# A nanobody on the helical face of a RelE/ParE toxin

The binder covered a mostly helical surface of a type II toxin-antitoxin system RelE/ParE family toxin from Alphaproteobacteria. Small, aromatic and charged side chains shared this surface, which was bordered by loops and a strand.

Target sequence: MWTVLYYNDRVRREIEEWPVGIYADFLRLVEWLEAEGLDLRMPHSRAMSGGLFELRCKGPEGIGRAFYCTQVGRELVILHSIVKKSQATPDRDLKLARRRLKEVQS

Starting nanobody (VHH): EVQLVESGGGLVQPGGSLTLSCAASGFTVSSNGMAWYRQAPGKKRELVASISSRGSTVYMKSVKGRFTISRDNAKNSVYLQMNSLRAEDTAVYYCAAYIRRDDDIYWGQGTLVTVSS

Predicted structure:
């Protein structure tokens, strides 16, 4: 079983403030992530380059993405999240997730 | 075949209580995520409450403290206890299932709750 951690308390609280249907889906998917780790696949998780992963949450309010990586000792760290009410994904959010990935990996 | 059958809807006065039931077949409620959604006329369907396979619950802000989602594994059923009902709670309530490894959300037919004097 994997342990899911957050980069900091602000990341955790920002996800908890997601629209409720998206947050409910996040919690469901986190339970699967804890059980399956890197074995969780599309459509629920997408591997991205450089050891970054994307947990793909959805609800009636829209789409959520939680970016995460792995650490030694079966730890998964949630680095950043966004909620899309439109289809646009700002590059700044991806850059933030990758910056935090480098911090966690070092 | 997955089936979800809701019951318990009806007419109730403001401040009253109702219990909604959802009988499930074709899968085990204890192994999957379950939820109640609602849809008022002309509005989008919205999550009311959910319960995960491990028992974690989520509630929409306006119902937290008034509604309780629960399940009975022996009866393969999910419930929504609704207390302190308000006019804005008037909607068709749908039971939903998030079956593990499926993309789709499974829906019941809905049960109408009307909160009116």
């Amino acid at each position: 079983m994997w342990t899911v951690l957050y980069y900091n308390d602000r990341v955790r609280r920002e996800i908890e403030e997601w629209p409720v249907g998206i947050y409910a889906d996040f919690l469901r998917l986190v339970e699967w992530l804890e059980a399956e780790g890197l074995d969780l696949r599309m459509p629920h998780s997408r591997a991205m380059s450089g050891g970054l992963f994307e947990l793909r949450c959805k609800g009636p309010e829209g789409i959520g993405r939680a970016f995460y990586c792995t650490q030694v000792g079966r730890e998964l760290v949630i680095l950043h999240s966004i909620v899309k009410k439109s289809q646009a994904t700002p590059d700044r959010d991806l850059k933030l997730a990758r910056r935090r990935l480098k911090e966690v990996q070092s | 075949e997955v089936q979800l059958v809701e019951s318990g809807g009806g007419l109730v006065q403001p401040g009253g209580s109702l219990t909604l039931s959802c009988a499930a077949s074709g899968f085990t409620v204890s192994s999957n995520g379950m939820a109640w959604y609602r849809q008022a006329p002309g509005k989008k369907r919205e999550l009311v409450a959910s319960i995960s396979s491990r028992g974690s619950t989520v509630y929409m802000k306006s119902v937290k403290g008034r509604f309780t989602i629960s399940r009975d594994n022996a009866k393969n059923s999910v419930y929504l206890q609704m207390n302190s009902l308000r006019a804005e709670d008037t909607a068709v309530y749908y039971c939903a299932a998030y079956i593990r490894r499926d993309d789709d959300i499974y829906w019941g037919q809905g049960t109408l709750v009307t909160v009116s004097s």

All structures and shifts in binding came from computational modelling of the interface, and none was measured. Each design was compared with the template, meaning the best design so far. Numbering is sequential along each chain, with no antibody scheme, and residues belong to the binder unless assigned to the target.

## CDR2 and the tip of CDR3

The first change, V58->F, replaced a CDR2 valine that rested against target A24. Once it was introduced, the nanobody became a weaker binder in the prediction. It could not be placed reliably, but a phenyl ring may have been too bulky so near the helix.

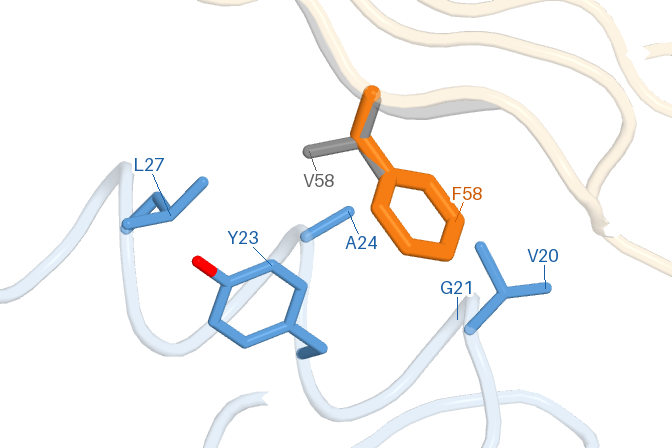
V58->F is shown near target Y23, A24 and L27, with the old side chain gray, the new one orange and the target's residues blue. In every panel, a dashed line is a polar contact in that particular model; the discussion ignores those that don't recur across predictions.

The next design combined R54->Y, D102->Q and D103->L. R54 had contacted target E31 and formed a salt bridge with target E34, while in CDR3, D102 grazed target H44 and D103 lay against target P43. With these changes, the binder was predicted to hold the target less firmly. Its position was uncertain, though losing the charge pair plausibly contributed.

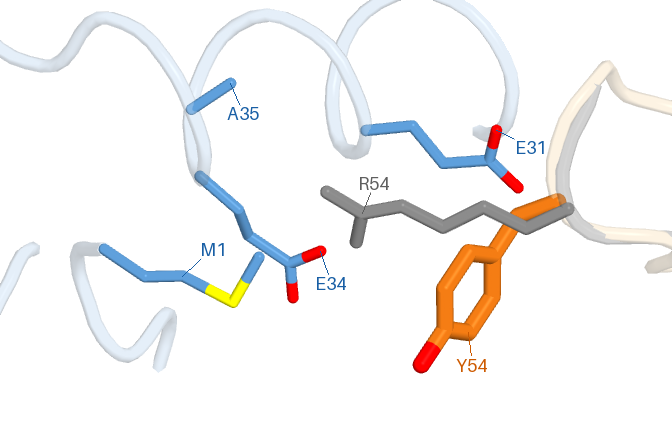
R54->Y is overlaid on the template's pose beside target E31, E34 and A35.

S50->T, S52->R and S53->P replaced serines in CDR2. S50 had brushed target A24, and the others had hydrogen-bonded to target E31. Put simply, the changes made the modelled binder stick less tightly. No dependable pose emerged, but removing the hydroxyls that served the glutamate was a possible cause.

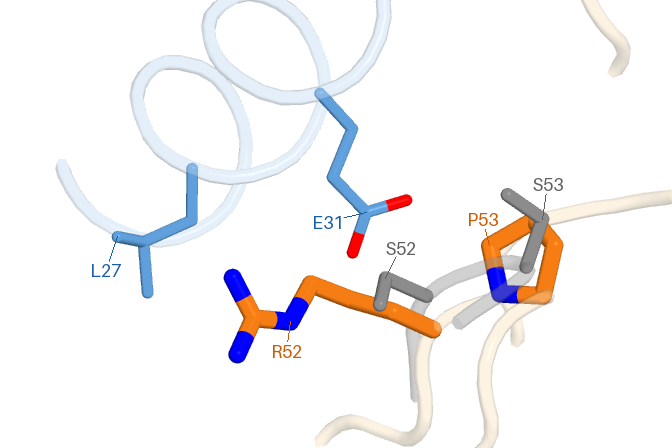
S52->R and S53->P appear with target L27 and E31.

D103->L was then made alone, at the aspartate beside target P43. Against the template, this variant was predicted to bind more weakly. Its contacts could not be assigned, but hydrophobicity alone seemed insufficient here.

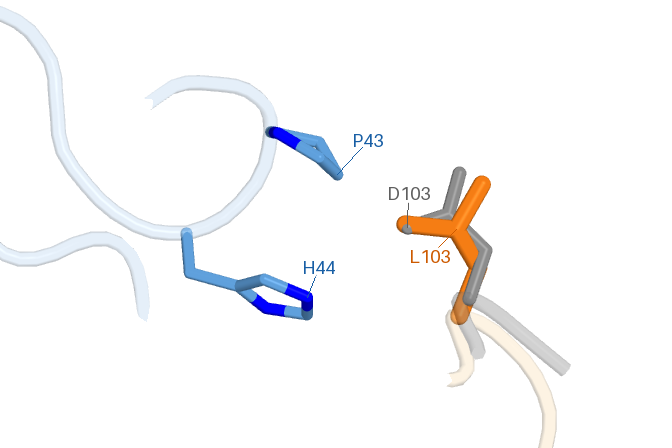
D103->L is drawn beside target P43 and H44.

## Around target E31 and W32

Y59->F, R100->Y and R101->S came together. Y59 had skimmed target V20, R101 had no lasting contact, and R100 had leaned on target W32 while pairing with target E36. Once they were introduced, computed binding was neither tighter nor weaker, and the template stayed. Y100 lay against target W32 and L40 and hydrogen-bonded to target E36 and H44, perhaps offsetting the lost salt bridge.

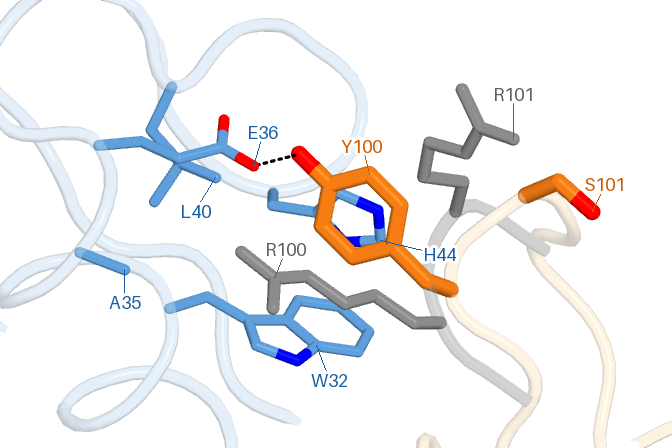
R100->Y and R101->S are shown with target W32, E36, L40 and H44.

S53->M and D103->M replaced a hydroxyl donor to target E31 and the aspartate on target P43. With both, the modelled binder held the target more firmly, and this design became the template. M53 packed against target E31 and made a backbone hydrogen bond to it. M103 settled among target W32, E36, L40 and H44, with a backbone hydrogen bond to the histidine. V58 also gained contact with target V20, and R100 with target A35. Flexible methionine probably suited the partly hydrophobic patch, although neither change was tested alone.

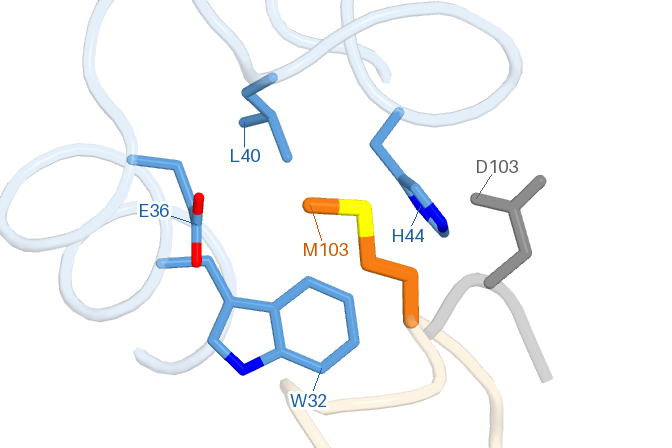
D103->M is shown in the new pose among target W32, E36, L40 and H44.

S50->Y, M53->S and V58->K altered a light contact with target A24, the methionine on target E31, and the valine on target V20, Y23 and A24. The set made the binder stick far less tightly in the prediction. No reliable placement was found, though a lysine charge on that nonpolar surface may have been costly.

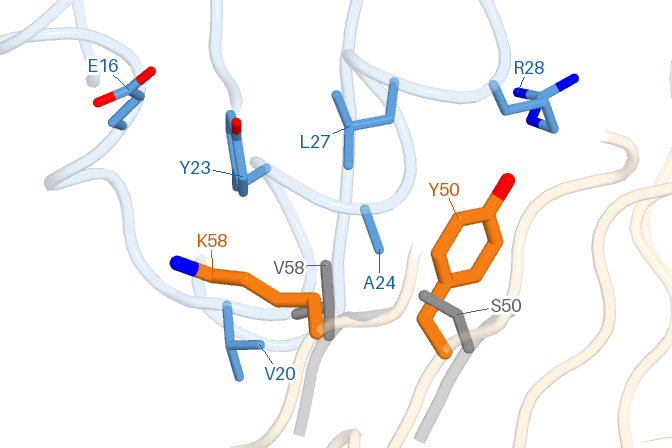
V58->K and S50->Y appear with target V20, Y23, A24, L27 and R28.

S56->T added a methyl group to a CDR2 serine with no steady partner. Variant and template were predicted to bind about the same, so the change was set aside. T56 only grazed target L27, probably too lightly to matter.

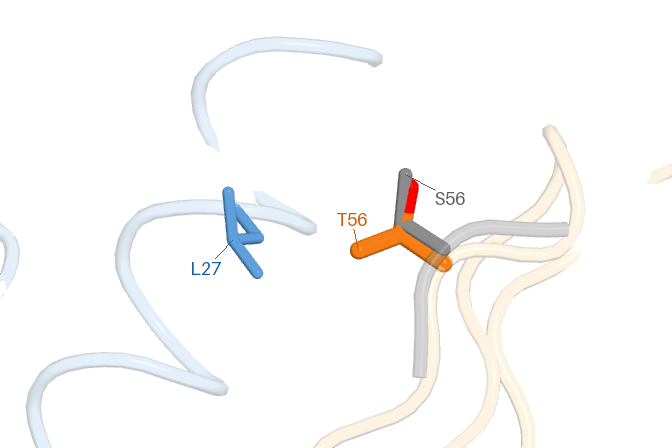
S56->T is drawn next to target L27.

## CDR3 along the helix and adjoining loop

Y59->I, Y98->P and M103->V changed the tyrosine skimming target V20, the tyrosine on target R28, and the methionine in the target's W32 patch. Once they were introduced, the nanobody became a far weaker predicted binder, with no trustworthy pose. Proline may have distorted CDR3, and valine may have lacked methionine's reach.

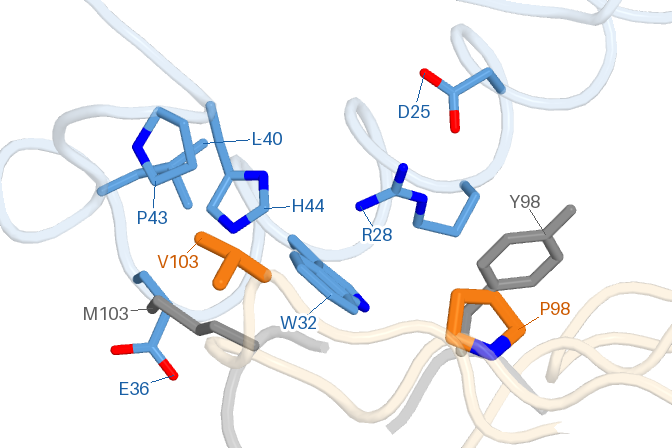
M103->V and Y98->P are overlaid on the template's pose near target R28, W32, L40 and H44.

M103->L alone replaced the side chain lying on target W32, E36, L40 and H44. With leucine, the binder was expected to hold the target less firmly. L103 kept no steady contact, suggesting that a branched chain fitted this patch less well than an unbranched one of similar size.

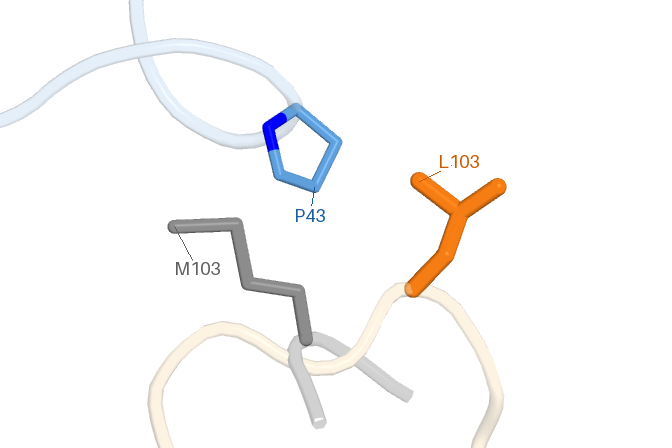
M103->L is shown in the variant's pose with target P43.

S52->K and M103->W removed a hydrogen-bonding partner of target E31 and the same methionine. In short, they made the modelled binder stick far less tightly. The pose was unresolved, and either larger side chain could have crowded the interface.

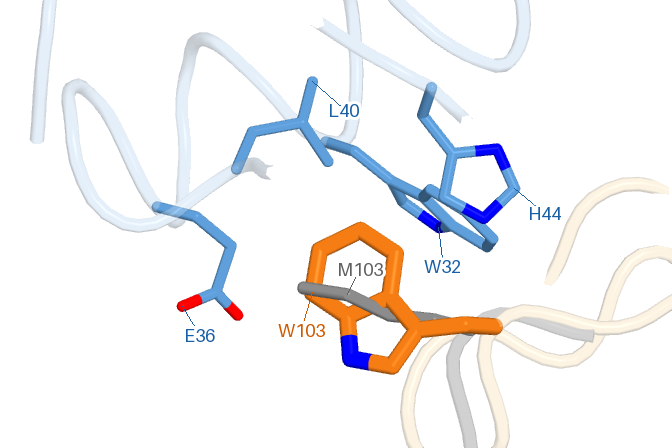
M103->W appears among target W32, E36, L40 and H44.

S50->V, M53->N and R100->I affected the serine near target A24, the methionine on target E31, and the arginine on target W32, A35 and E36. Compared with the template, the variant bound more weakly in the model. V50 and N53 kept their predecessors' contacts, while I100 lay on target E31 and W32 without a salt bridge. S52 and R54 lost hydrogen bonds to target E31. These losses apparently outweighed new contacts from G33 to target E31 and from I105 to target R28.

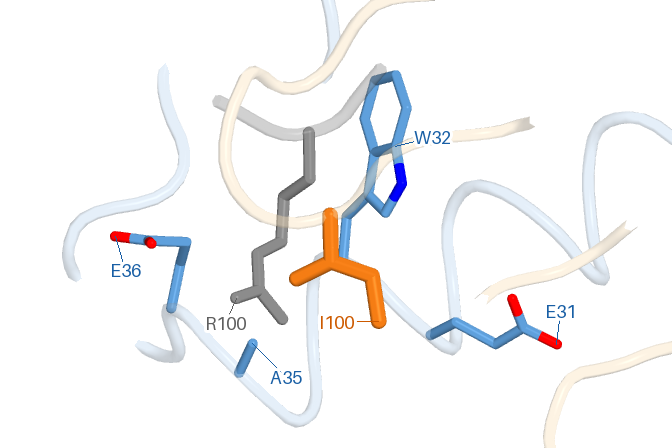
R100->I is drawn with target E31, W32, A35 and E36.

## The rim and centre of the interface

I105->E placed an acid late in CDR3, where isoleucine had made no steady contact. Once it was introduced, the nanobody became a far tighter predicted binder and the new template. E105 formed a salt bridge with K58 on a target strand, while V58 lost contact with target V20. The added charge pair was the likely source of the gain.

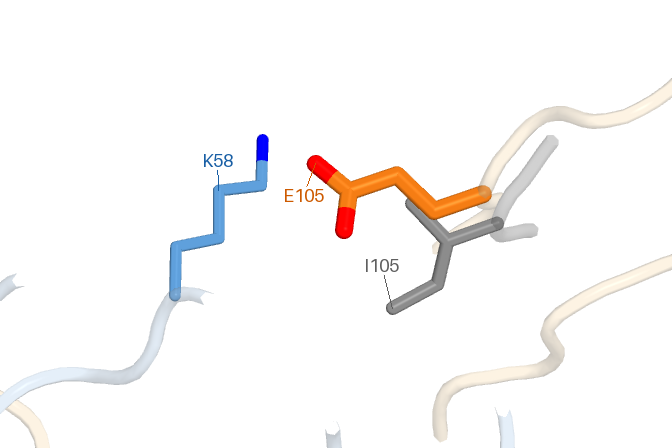
I105->E is shown with target K58.

M34->L, M53->S and M103->L replaced a CDR1 methionine without a target partner and those on target E31 and the target's W32 patch. With these changes, the modelled binder held the target far less firmly. S53 hydrogen-bonded to target E31, but R54 lost its backbone bond there. L103 reached only target W32 and H44, and the E105 salt bridge disappeared, so the damage seemed to spread beyond the altered sites.

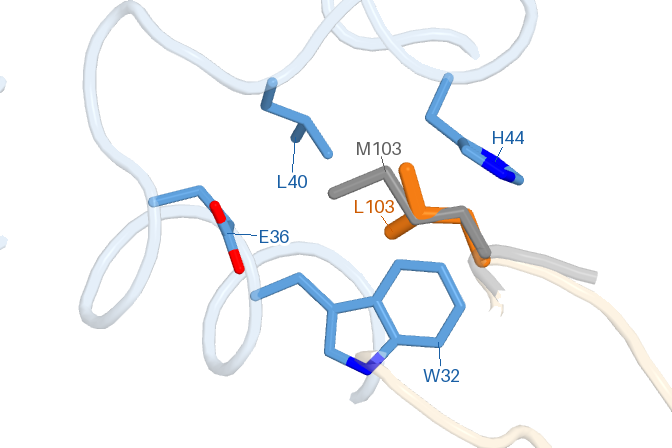
M103->L appears beside target W32, E36, L40 and H44.

S52->R, V58->S and R100->A changed the serine bonded to target E31, the valine on target Y23 and A24, and the arginine on target W32, A35 and E36. Put simply, the binder was predicted to stick far less tightly. It could not be positioned with confidence, but the shortened side chains probably gave up packing, and R52 may have been too large.

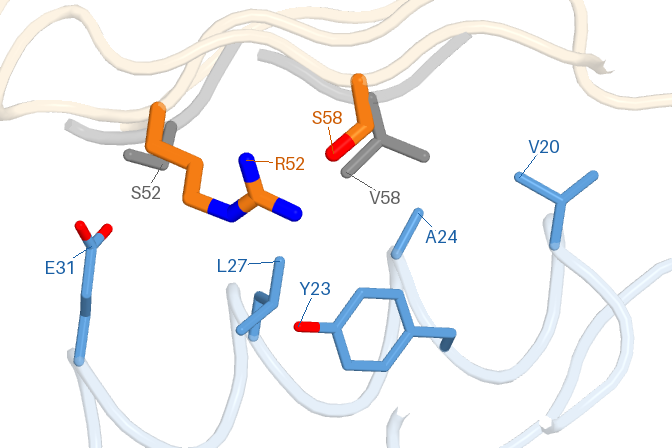
S52->R and V58->S are overlaid on the template's pose near target Y23, A24, L27 and E31.

G33->A in CDR1 and S56->T altered residues without steady contacts, while R100->L replaced the arginine spanning target W32, A35 and E36. Against the template, this variant was predicted to bind tighter, and it took over as template. A33 packed against target R28, T56 brushed target L27, and L100 stayed on target W32, although M103 lost its packing on target H44. Nonpolar contact may have repaid the missing salt bridge, but no single change could be credited.

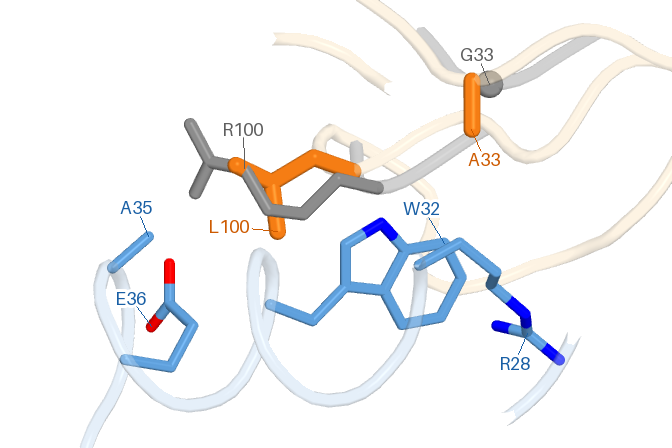
R100->L and G33->A are drawn with target R28, W32, A35 and E36.

S50->Y enlarged the serine that lightly touched target A24. Once it was introduced, the nanobody became a weaker binder in the model. Y50 lay across target A24, L27 and R28 and hydrogen-bonded to that arginine's backbone, but A33 lost its contact there. The ring may have disturbed a closer fit, despite adding contacts.

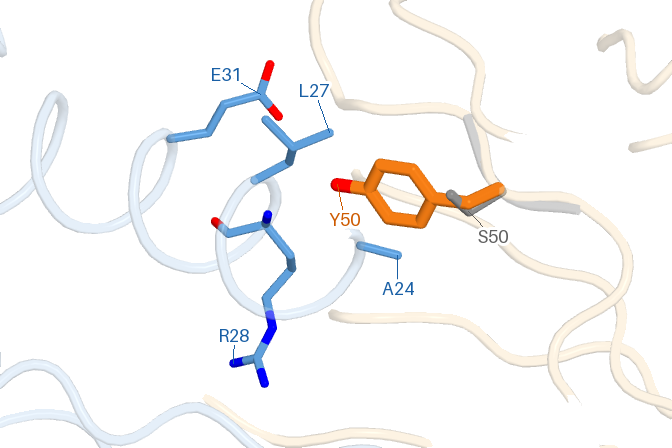
S50->Y is shown with target A24, L27, R28 and E31.

## The whole interface

The best design carried G33->A, S53->M, S56->T, R100->L, D103->M and I105->E. It had a confidently modelled interface and was predicted to bind far better than the start.

Final sequence: EVQLVESGGGLVQPGGSLTLSCAASGFTVSSNAMAWYRQAPGKKRELVASISMRGTTVYMKSVKGRFTISRDNAKNSVYLQMNSLRAEDTAVYYCAAYILRDMDEYWGQGTLVTVSS

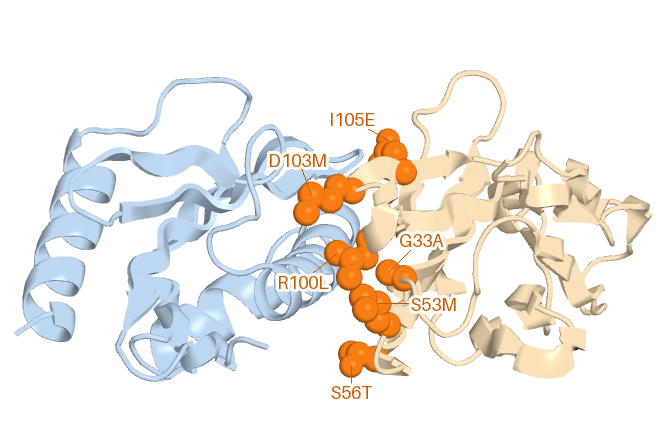
The final complex shows the target in pale blue and the binder in pale orange, with side chains that differ from the start as orange spheres.

The predictions favored a CDR2 gathered around target E31, with a small hydroxyl at 52, methionine at 53, and an arginine at 54 that also paired with target E34. Around target W32, they favored flexible methionine at 103 and accepted leucine in place of arginine at 100. A33 and Y98 covered target R28, V58 met target Y23, and the framework added L47 on target V20 and G21 and Y37 on target P60. Glutamate at 105 gave the clearest gain from a single change, although its bridge to target K58 was not among the final model's steady contacts.

The predictions disfavored the aromatic rings tried at 50 and 58, and leucine at 103. Long basic residues at 52, polar ones at 58, proline at 53 or 98, and valine or tryptophan at 103 also looked best avoided, though they appeared only alongside other changes.